The target is human ankyrin repeat domain-containing protein 37.

Target sequence: MLLLDCNPEVDGLKHLLETGASVNAPPDPCKQSPVHLAAGSGLACFLLWQLQTGADLNQQDVLGEAPLHKAAKVGSLECLSLLVASDAQIDLCNKNGQTAEDLAWSCGFPDCAKFLTTIKCMQTIKASEHPDRNDCVAVLRQKRSLGSVENTSGKRKC

Starting minibinder sequence: PSKREIKRRFRKYRKPMDRRILRLIAMNEASGDEAAQRAARALKRQMRLYKGFRRAAMAYLDNN

Predicted starting complex, target first:
């Protein structure tokens, strides 16, 4: 289709396929894989193809950043959502101790940050118990491995 | 990995991944959370665009 001939995502895919390069091979000294580049560029179709061909979505580059961090830094809700659907580890920290949620807040993308908060809530509820109490606003206490002294009010949305 | 291996991985992973994405869309739509509903709309649009991309990619790999 003509759309695909003008799409930079298709051009990147053609190059990858023509060279036979691994979707996990770092293309430069920064250890960034094609998944990092797609996520950091907001190229959701290319990203999804890479995920459907078995790319490693948790590989960390020289900054300690996984593709999820890159999507958060550019505010691509599409790429962020695709990585979450593929079971990306959302709690990985870069070398500054920042998660993807932290980067979404600091880079000015509150929709991406709130999305990640919601996903953490959903994963917490699914992982340990079902809400057999009243209503969906059951108390949630998020515990981090490092910062367990925090105590959220726990009565808000997930 | 070879083009043949890439096609094999795609056939293995496509349906499970599509199901996960559709499930995430449904969970986000059922949520009362506005950010989740925006994510669901973004994913639905991307899945529509991706169908054409995927067809072209497989045709490119099937150059034989």

Nothing here is measured: all structures and binding outcomes are computational predictions.

## Design 1

In the binder, Lys3 has no steady partner and Ala42 rests against target Glu78. Lys3→Ile/Ala42→Lys makes a better binder: agree or disagree?

Disagree; predicted binding is worse. Lys42 adds a salt bridge to target Glu78 and reaches Leu77, but binder Phe53 loses target Leu13 and Cys45, which may outweigh the gain.

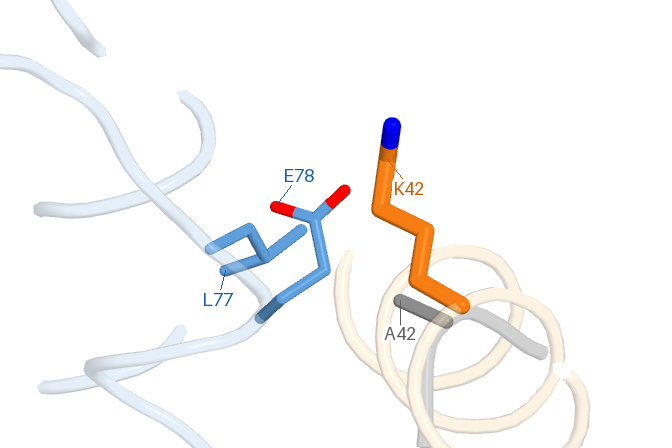
Ala42→Lys, with the old side chain gray, the new one orange, and target Leu77 and Glu78 blue. Dashes in these pictures mark polar contacts in a single prediction; a bond that most other predictions lack is treated as absent in the text.

## Design 2

Binder Ala39 touches target Leu77 and Phe115, while Leu43 meets target Ser81 and Leu82. Does Ala39→Leu/Leu43→Tyr outperform the running best?

No, it is predicted to underperform badly, with no reliable binding arrangement. Enlarging two residues a helical turn apart may overcrowd this patch.

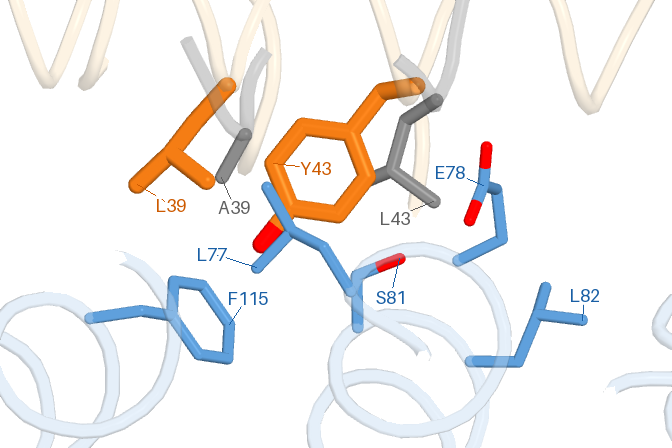
Ala39→Leu/Leu43→Tyr beside target Leu77, Ser81, Leu82 and Phe115.

## Design 3

Binder Arg14 touches target Gln52, and Ala35 target Lys114. Binder Tyr50 covers target Cys45, Leu48, Trp49 and Gln52, hydrogen-bonding to the last. Is Arg14→Asn/Ala35→Arg/Tyr50→Val an upgrade or a downgrade?

A large predicted downgrade, with no convincing complex. Losing the broad ring is one plausible cause.

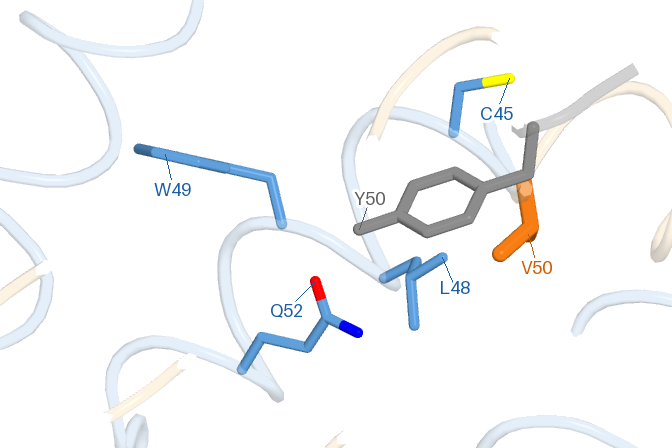
Tyr50→Val beside target Cys45, Leu48, Trp49 and Gln52.

## Design 4

Binder Gly52 has no steady partner, Phe53 lies across target Val10, Leu13, Phe46 and Trp49, and Ala57 shares that tryptophan. Gly52→Ile/Phe53→Gly/Ala57→Val: good idea or bad?

Bad; predicted binding drops sharply, and the binder's placement becomes uncertain. Glycine probably leaves the hydrophobic patch uncovered, though the other substitutions may contribute.

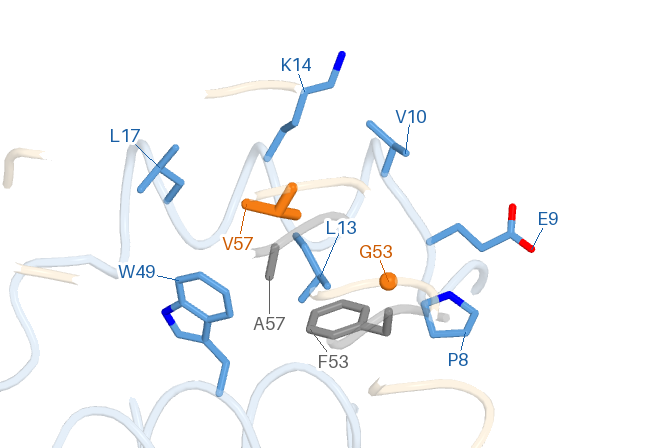
Phe53→Gly/Ala57→Val near target Val10, Leu13 and Trp49.

## Design 5

Binder Asp33 hydrogen-bonds to target Thr118, Gln46 meets target Ala44 and Glu78, and Leu49 grazes target Cys45. Does Asp33→Glu/Gln46→Ile/Leu49→Arg retain, exceed or fall short of the running best's binding?

It exceeds it in prediction, and all three substitutions carry forward. Glu33 only brushes target Thr118, but Ile46 adds target Leu82, and Arg49 lies against target Cys45 with salt bridges to Glu9 and Glu78. Charge pairing and hydrophobic contact may both help.

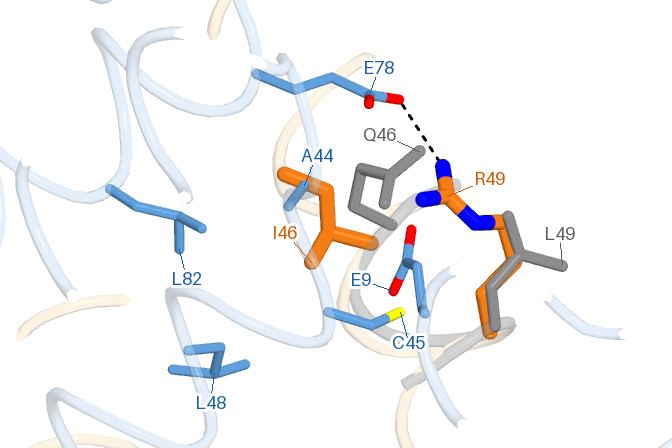
Gln46→Ile/Leu49→Arg among target Glu9, Cys45, Glu78 and Leu82.

## Design 6

Binder Arg38 pairs with target Asp111, while Tyr50 and Tyr60 hydrogen-bond to target Gln52 and Glu18, respectively. Would you agree that Arg38→Lys/Tyr50→Phe/Tyr60→Phe binds better?

The prediction disagrees: it is about equal, and the running best stays. Lysine preserves the salt bridge and both rings keep their packing, suggesting that the hydroxyls add little.

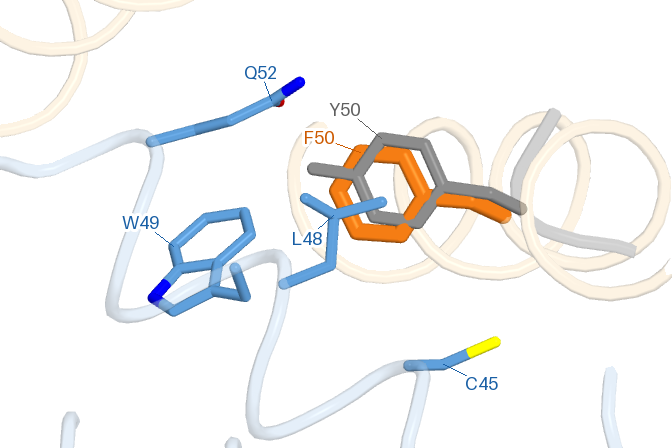
Tyr50→Phe against target Cys45, Leu48, Trp49 and Gln52.

## Design 7

Binder Asp18 hydrogen-bonds to target Gln52, Arg49 bridges two target glutamates, and Leu61 touches target Leu17 and Trp49. Does Asp18→Leu/Arg49→Tyr/Leu61→Phe outperform the running best?

No, its computed binding is weaker. Leu18 finds no steady partner, Tyr49 skims the surface, and Phe61 keeps only target Trp49. The lost polar links probably go uncompensated.

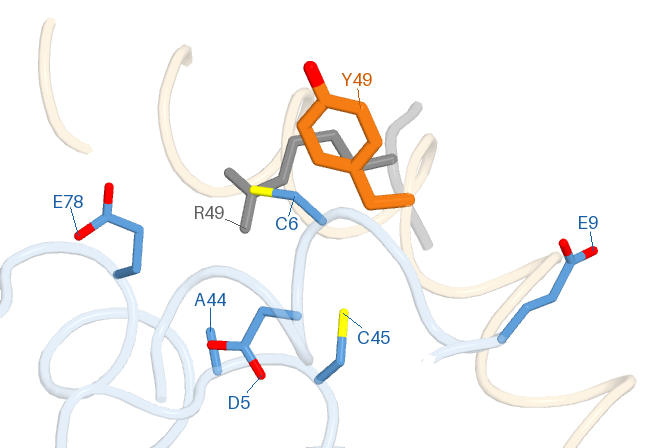
Arg49→Tyr near target Glu9, Cys45 and Glu78.

## Design 8

Binder Ser31 hardly reaches target Thr118 and Met122, while Tyr50 hydrogen-bonds to target Gln52. Is Ser31→Ile/Tyr50→Phe an upgrade or a downgrade?

Neither; it is a predicted sideways move and is not kept. Ile31 settles against target Thr118 and Met122, and Phe50 keeps its packing without the hydrogen bond. The effects may be small or offsetting.

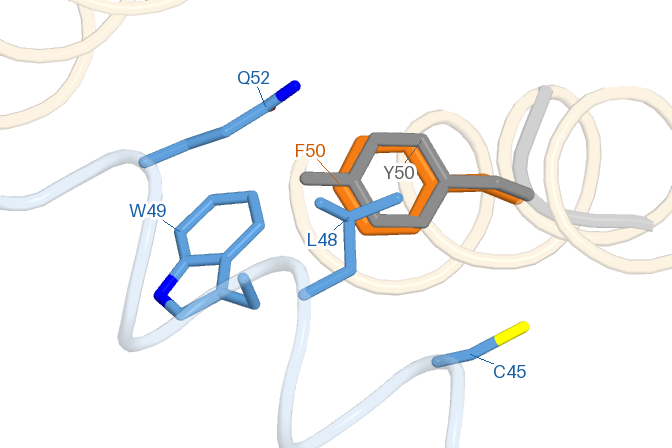
Tyr50→Phe with target Cys45, Leu48, Trp49 and Gln52.

## Design 9

Binder Arg20 pairs with target Asp87, Ala39 meets target Leu77 and Phe115, and Met58 touches target Trp49. Is Arg20→Leu/Ala39→Met/Met58→Ile a good idea?

Probably not; predicted binding seems to drop. The binder shifts, with Leu20 meeting target Val139 and Leu140, Met39 meeting target Ser81, Val84, Ala85 and Phe115, and Ile58 disengaging. The new packing may not repay the lost contacts.

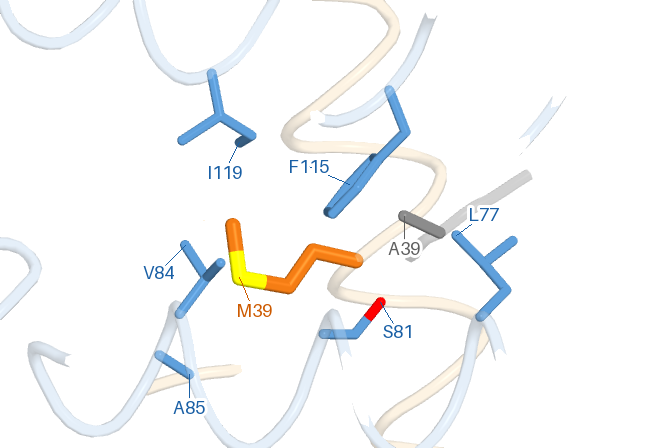
Ala39→Met among target Leu77, Ser81, Val84, Ala85 and Phe115.

## Design 10

Binder Ile46 touches target Ala44, Glu78 and Leu82, Arg49 pairs with target Glu9 and Glu78, and Tyr50 bonds to target Gln52. Does Ile46→Glu/Arg49→Leu/Tyr50→Phe match, exceed or fall short of the running best?

Predicted binding falls short. Glu46 hydrogen-bonds to the target's Cys45 backbone and Phe50 stays packed, but Leu49 has no steady contact. Adding an acid while removing a base likely suits this acidic patch poorly.

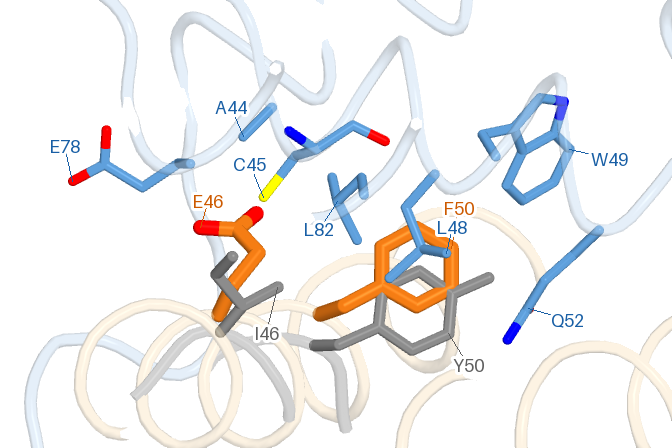
Ile46→Glu/Tyr50→Phe near target Ala44, Cys45, Gln52 and Glu78.

## Design 11

Binder Leu24 rests on target Val84 and Ala85, and Tyr50 on the patch around target Trp49. Leu24→Phe/Tyr50→Phe makes a better binder: agree or disagree?

Agree; it is predicted to bind better and becomes the running best. Phe24 keeps the old partners and adds target Phe115 and Ile119. That longer hydrophobic reach is the likelier explanation, since Phe50 gains no partners and also appears in two neutral designs.

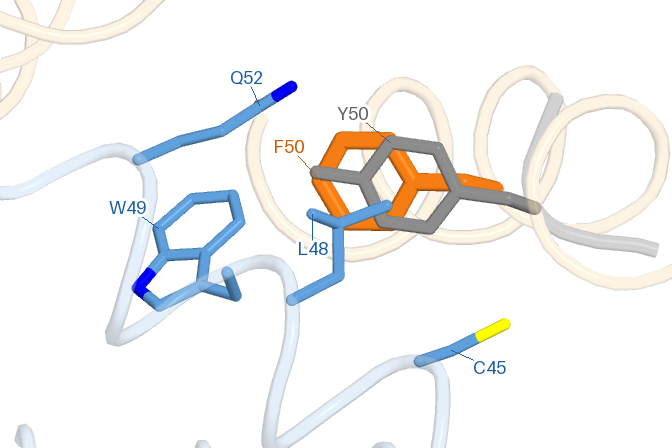
Tyr50→Phe alongside target Cys45, Leu48, Trp49 and Gln52.

## Design 12

Binder Arg14 touches target Gln52, Gln37 has no steady partner, and Ile46 meets target Ala44 and Glu78. Does Arg14→Gly/Gln37→Leu/Ile46→Gln outperform the running best?

No, they are predicted to perform alike, so nothing carries forward. Gly14 makes a backbone hydrogen bond with target Gln52, Leu37 stays free, and Gln46 keeps both partners. None of the replaced side chains seems essential.

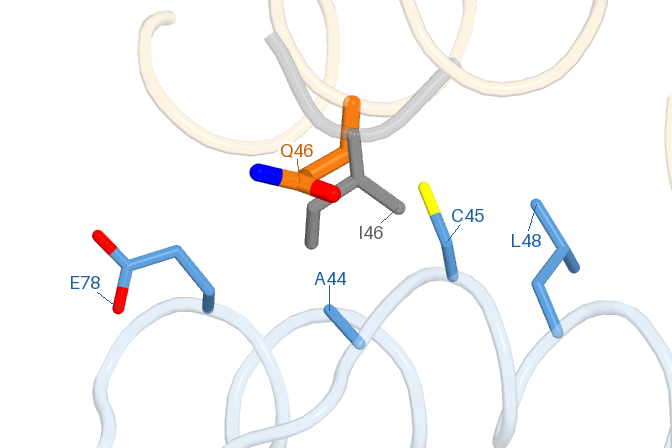
Ile46→Gln beside target Ala44 and Glu78.

## Design 13

Binder Arg20 pairs with target Asp87, Phe24 spans target Val84, Ala85, Phe115 and Ile119, and Asn63 grazes target Met1. Is Arg20→Leu/Phe24→Val/Asn63→Val an upgrade or a downgrade?

A predicted downgrade. Leu20 loses the salt bridge, Val24 reaches only target Ala85, and Val63 has no steady partner. Valine is probably too short to replace the ring.

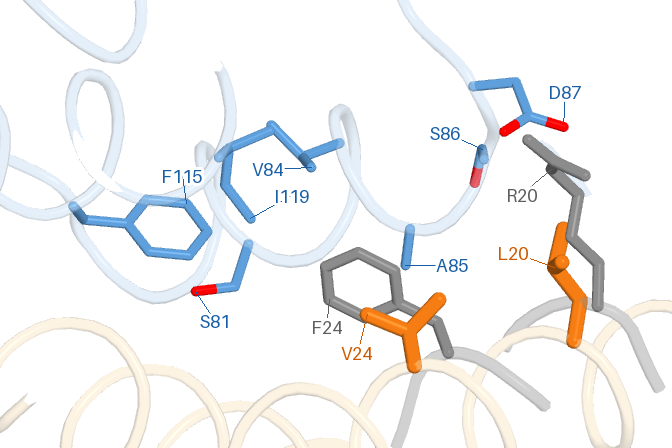
Arg20→Leu/Phe24→Val near target Ala85, Asp87, Phe115 and Ile119.

## Design 14

Binder Phe50 and Phe53 share target Cys45 and Trp49 within a broad patch, while Asn63 brushes target Met1. Phe50→Asn/Phe53→Leu/Asn63→Met: good idea or bad?

Bad; modelled binding drops. Asn50 keeps only target Leu48, Leu53 keeps target Val10, Leu13 and Cys45, and Met63 is unengaged. Neither ring's replacement reaches target Trp49, suggesting that aromatic breadth matters here.

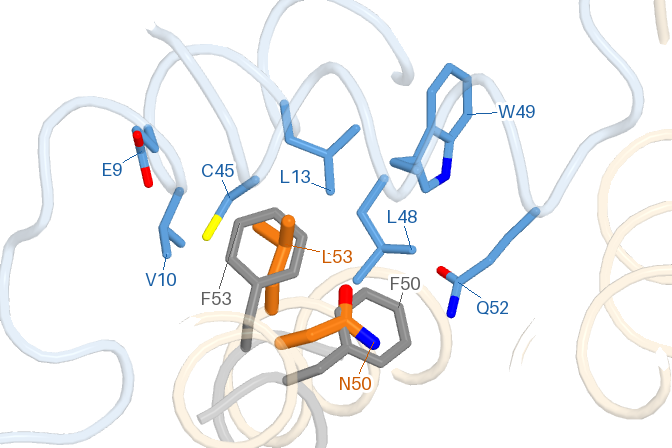
Phe50→Asn/Phe53→Leu among target Val10, Leu13, Leu48 and Trp49.

## Design 15

Binder Arg14 leans on target Gln52, Ser31 has no steady partner, and Asn63 skims target Met1. Does Arg14→Ser/Ser31→Ile/Asn63→Ser match, exceed or fall short of the running best?

It slightly exceeds it in predicted binding and takes its place. Ser14 stays against target Gln52 and adds a backbone hydrogen bond, Ile31 covers target Thr118 and Met122, and Ser63 is free. Ile31 brings no clear gain in design 8, so the benefit may depend on the combination.

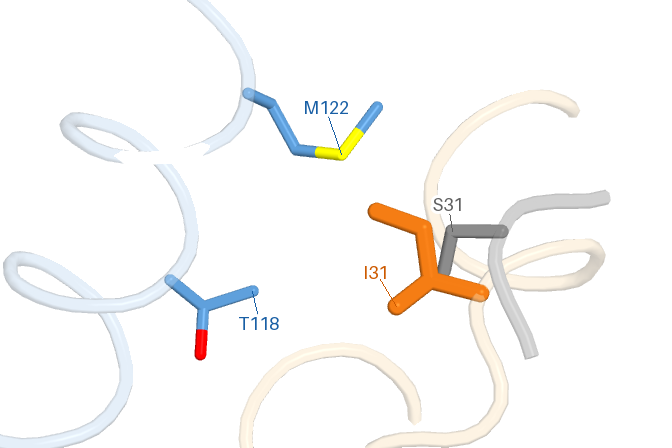
Ser31→Ile beside target Thr118 and Met122.

## Design 16

Binder Ala39 touches target Phe115, and Leu43 target Ser81 and Leu82. Would you agree that Ala39→Phe/Leu43→Asn binds better?

The prediction says about equal, so it is not kept. Phe39 adds target Thr118, Ile119 and Met122, and Asn43 hydrogen-bonds to the target's Ser81 backbone. But binder Phe24 loses target Phe115 and binder Ile31 loses target Thr118, so the new ring may simply take over its neighbours' work.

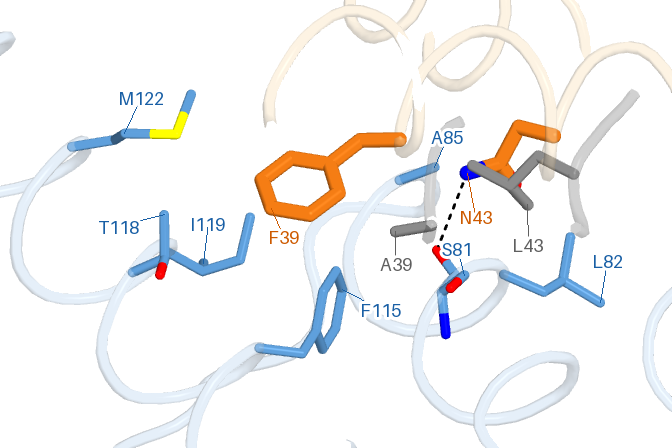
Ala39→Phe/Leu43→Asn near target Ser81, Phe115, Thr118 and Met122.

## Design 17

Binder Arg9 touches target Thr53, Asn28 grazes target Phe115 and Ile119, and Ala39 meets that same phenylalanine. Does Arg9→Tyr/Asn28→Trp/Ala39→Gln outperform the running best?

No, predicted binding is far worse. Tyr9 keeps its partner, Trp28 covers target Phe115, Thr118 and Ile119, and Gln39 hydrogen-bonds to target Ser81. These contacts do not explain the drop, though losses at binder Tyr13 and Ser14 hint at a disturbed fit.

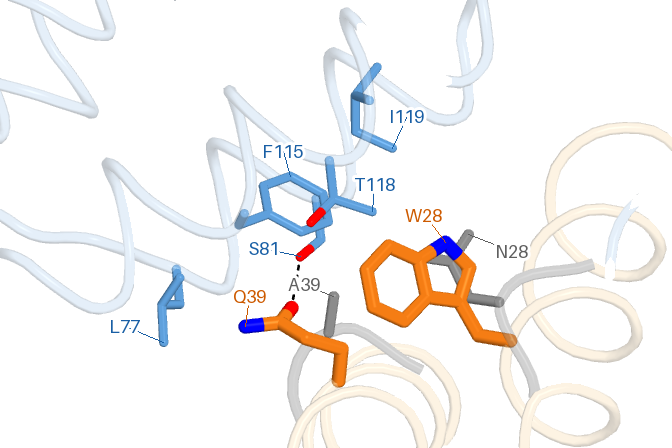
Asn28→Trp/Ala39→Gln among target Ser81, Phe115, Thr118 and Ile119.

## Design 18

Binder Arg9 rests on target Thr53, while Arg49 touches target Cys45 and pairs with Glu78. Is Arg9→Glu/Arg49→Leu an upgrade or a downgrade?

A steep predicted downgrade, with no dependable placement on the target. Losing positive charge at both sites may weaken attraction to the target's acidic residues, but the two effects cannot be separated here.

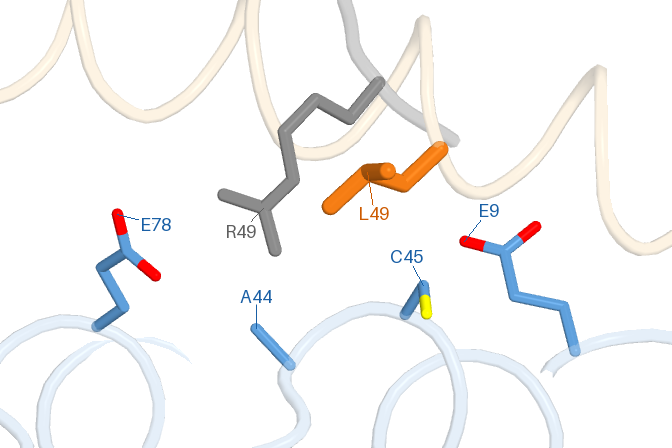
Arg49→Leu near target Glu9, Cys45 and Glu78.

## Design 19

Binder Ile46 meets target Ala44 and Glu78, Arg49 pairs with that glutamate, and Ala56 touches target Leu4 and Val10. Ile46→Gln/Arg49→Leu/Ala56→Glu: good idea or bad?

Neither, really; predicted binding holds steady and the running best stays. Gln46 keeps both partners, while Leu49 and Glu56 only brush the target. The Arg49 salt bridge seems dispensable here, perhaps offset by binder Arg20 pairing with target Asp87.

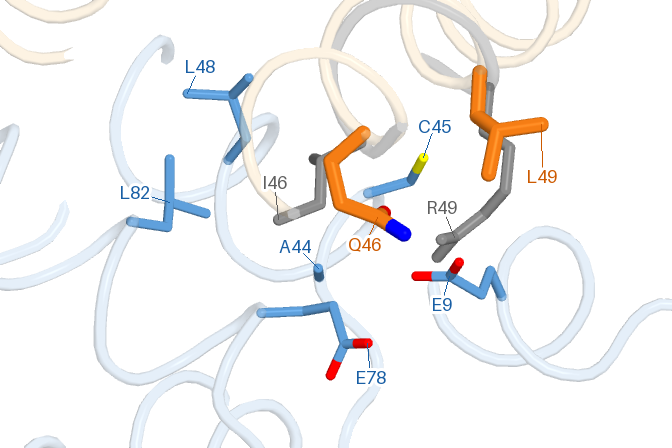
Ile46→Gln/Arg49→Leu beside target Ala44, Cys45 and Glu78.

## What this target wants

The overall best is design 15, predicted to bind far better than the start, with a confidently modelled interface. It carries Arg14→Ser/Leu24→Phe/Ser31→Ile/Asp33→Glu/Gln46→Ile/Leu49→Arg/Tyr50→Phe/Asn63→Ser.

Final sequence: PSKREIKRRFRKYSKPMDRRILRFIAMNEAIGEEAAQRAARALKRIMRRFKGFRRAAMAYLDSN

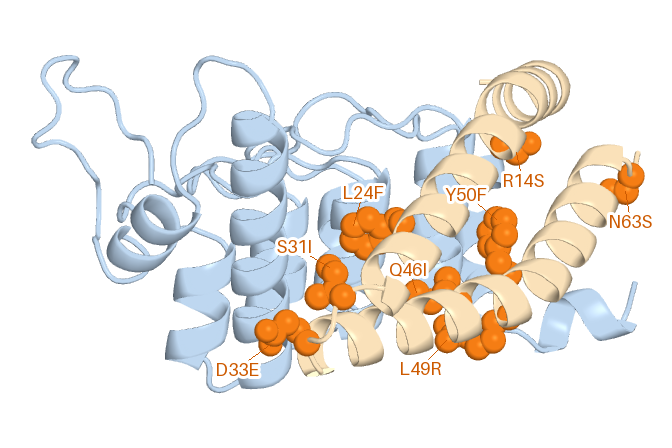
The final complex, with the target pale blue, the binder pale orange and the substituted side chains as orange spheres.

The predictions favor aromatic rings at binder positions 50 and 53, covering the hydrophobic surface around target Trp49, with no need for a hydroxyl at 50. They favor another ring at binder position 24, spanning target Val84, Ala85, Phe115 and Ile119.

Around these anchors, the best design sets binder Arg45 and Arg49 against target Glu78, although Arg49 is sometimes replaceable. Either arginine or lysine at binder position 38 pairs with target Asp111. Binder position 46 accepts isoleucine or glutamine, and isoleucine at 31 covers target Thr118 and Met122.

Alanine is the safest choice at binder position 39, where a larger residue breaks even only alongside Leu43→Asn. Since substitutions come in groups, the cautions are inferences, but the predictions favor designs that avoid shrinking the aromatic anchors, placing an acid beside target Glu78, removing Arg9 and Arg49 together, or crowding several large side chains around target Phe115.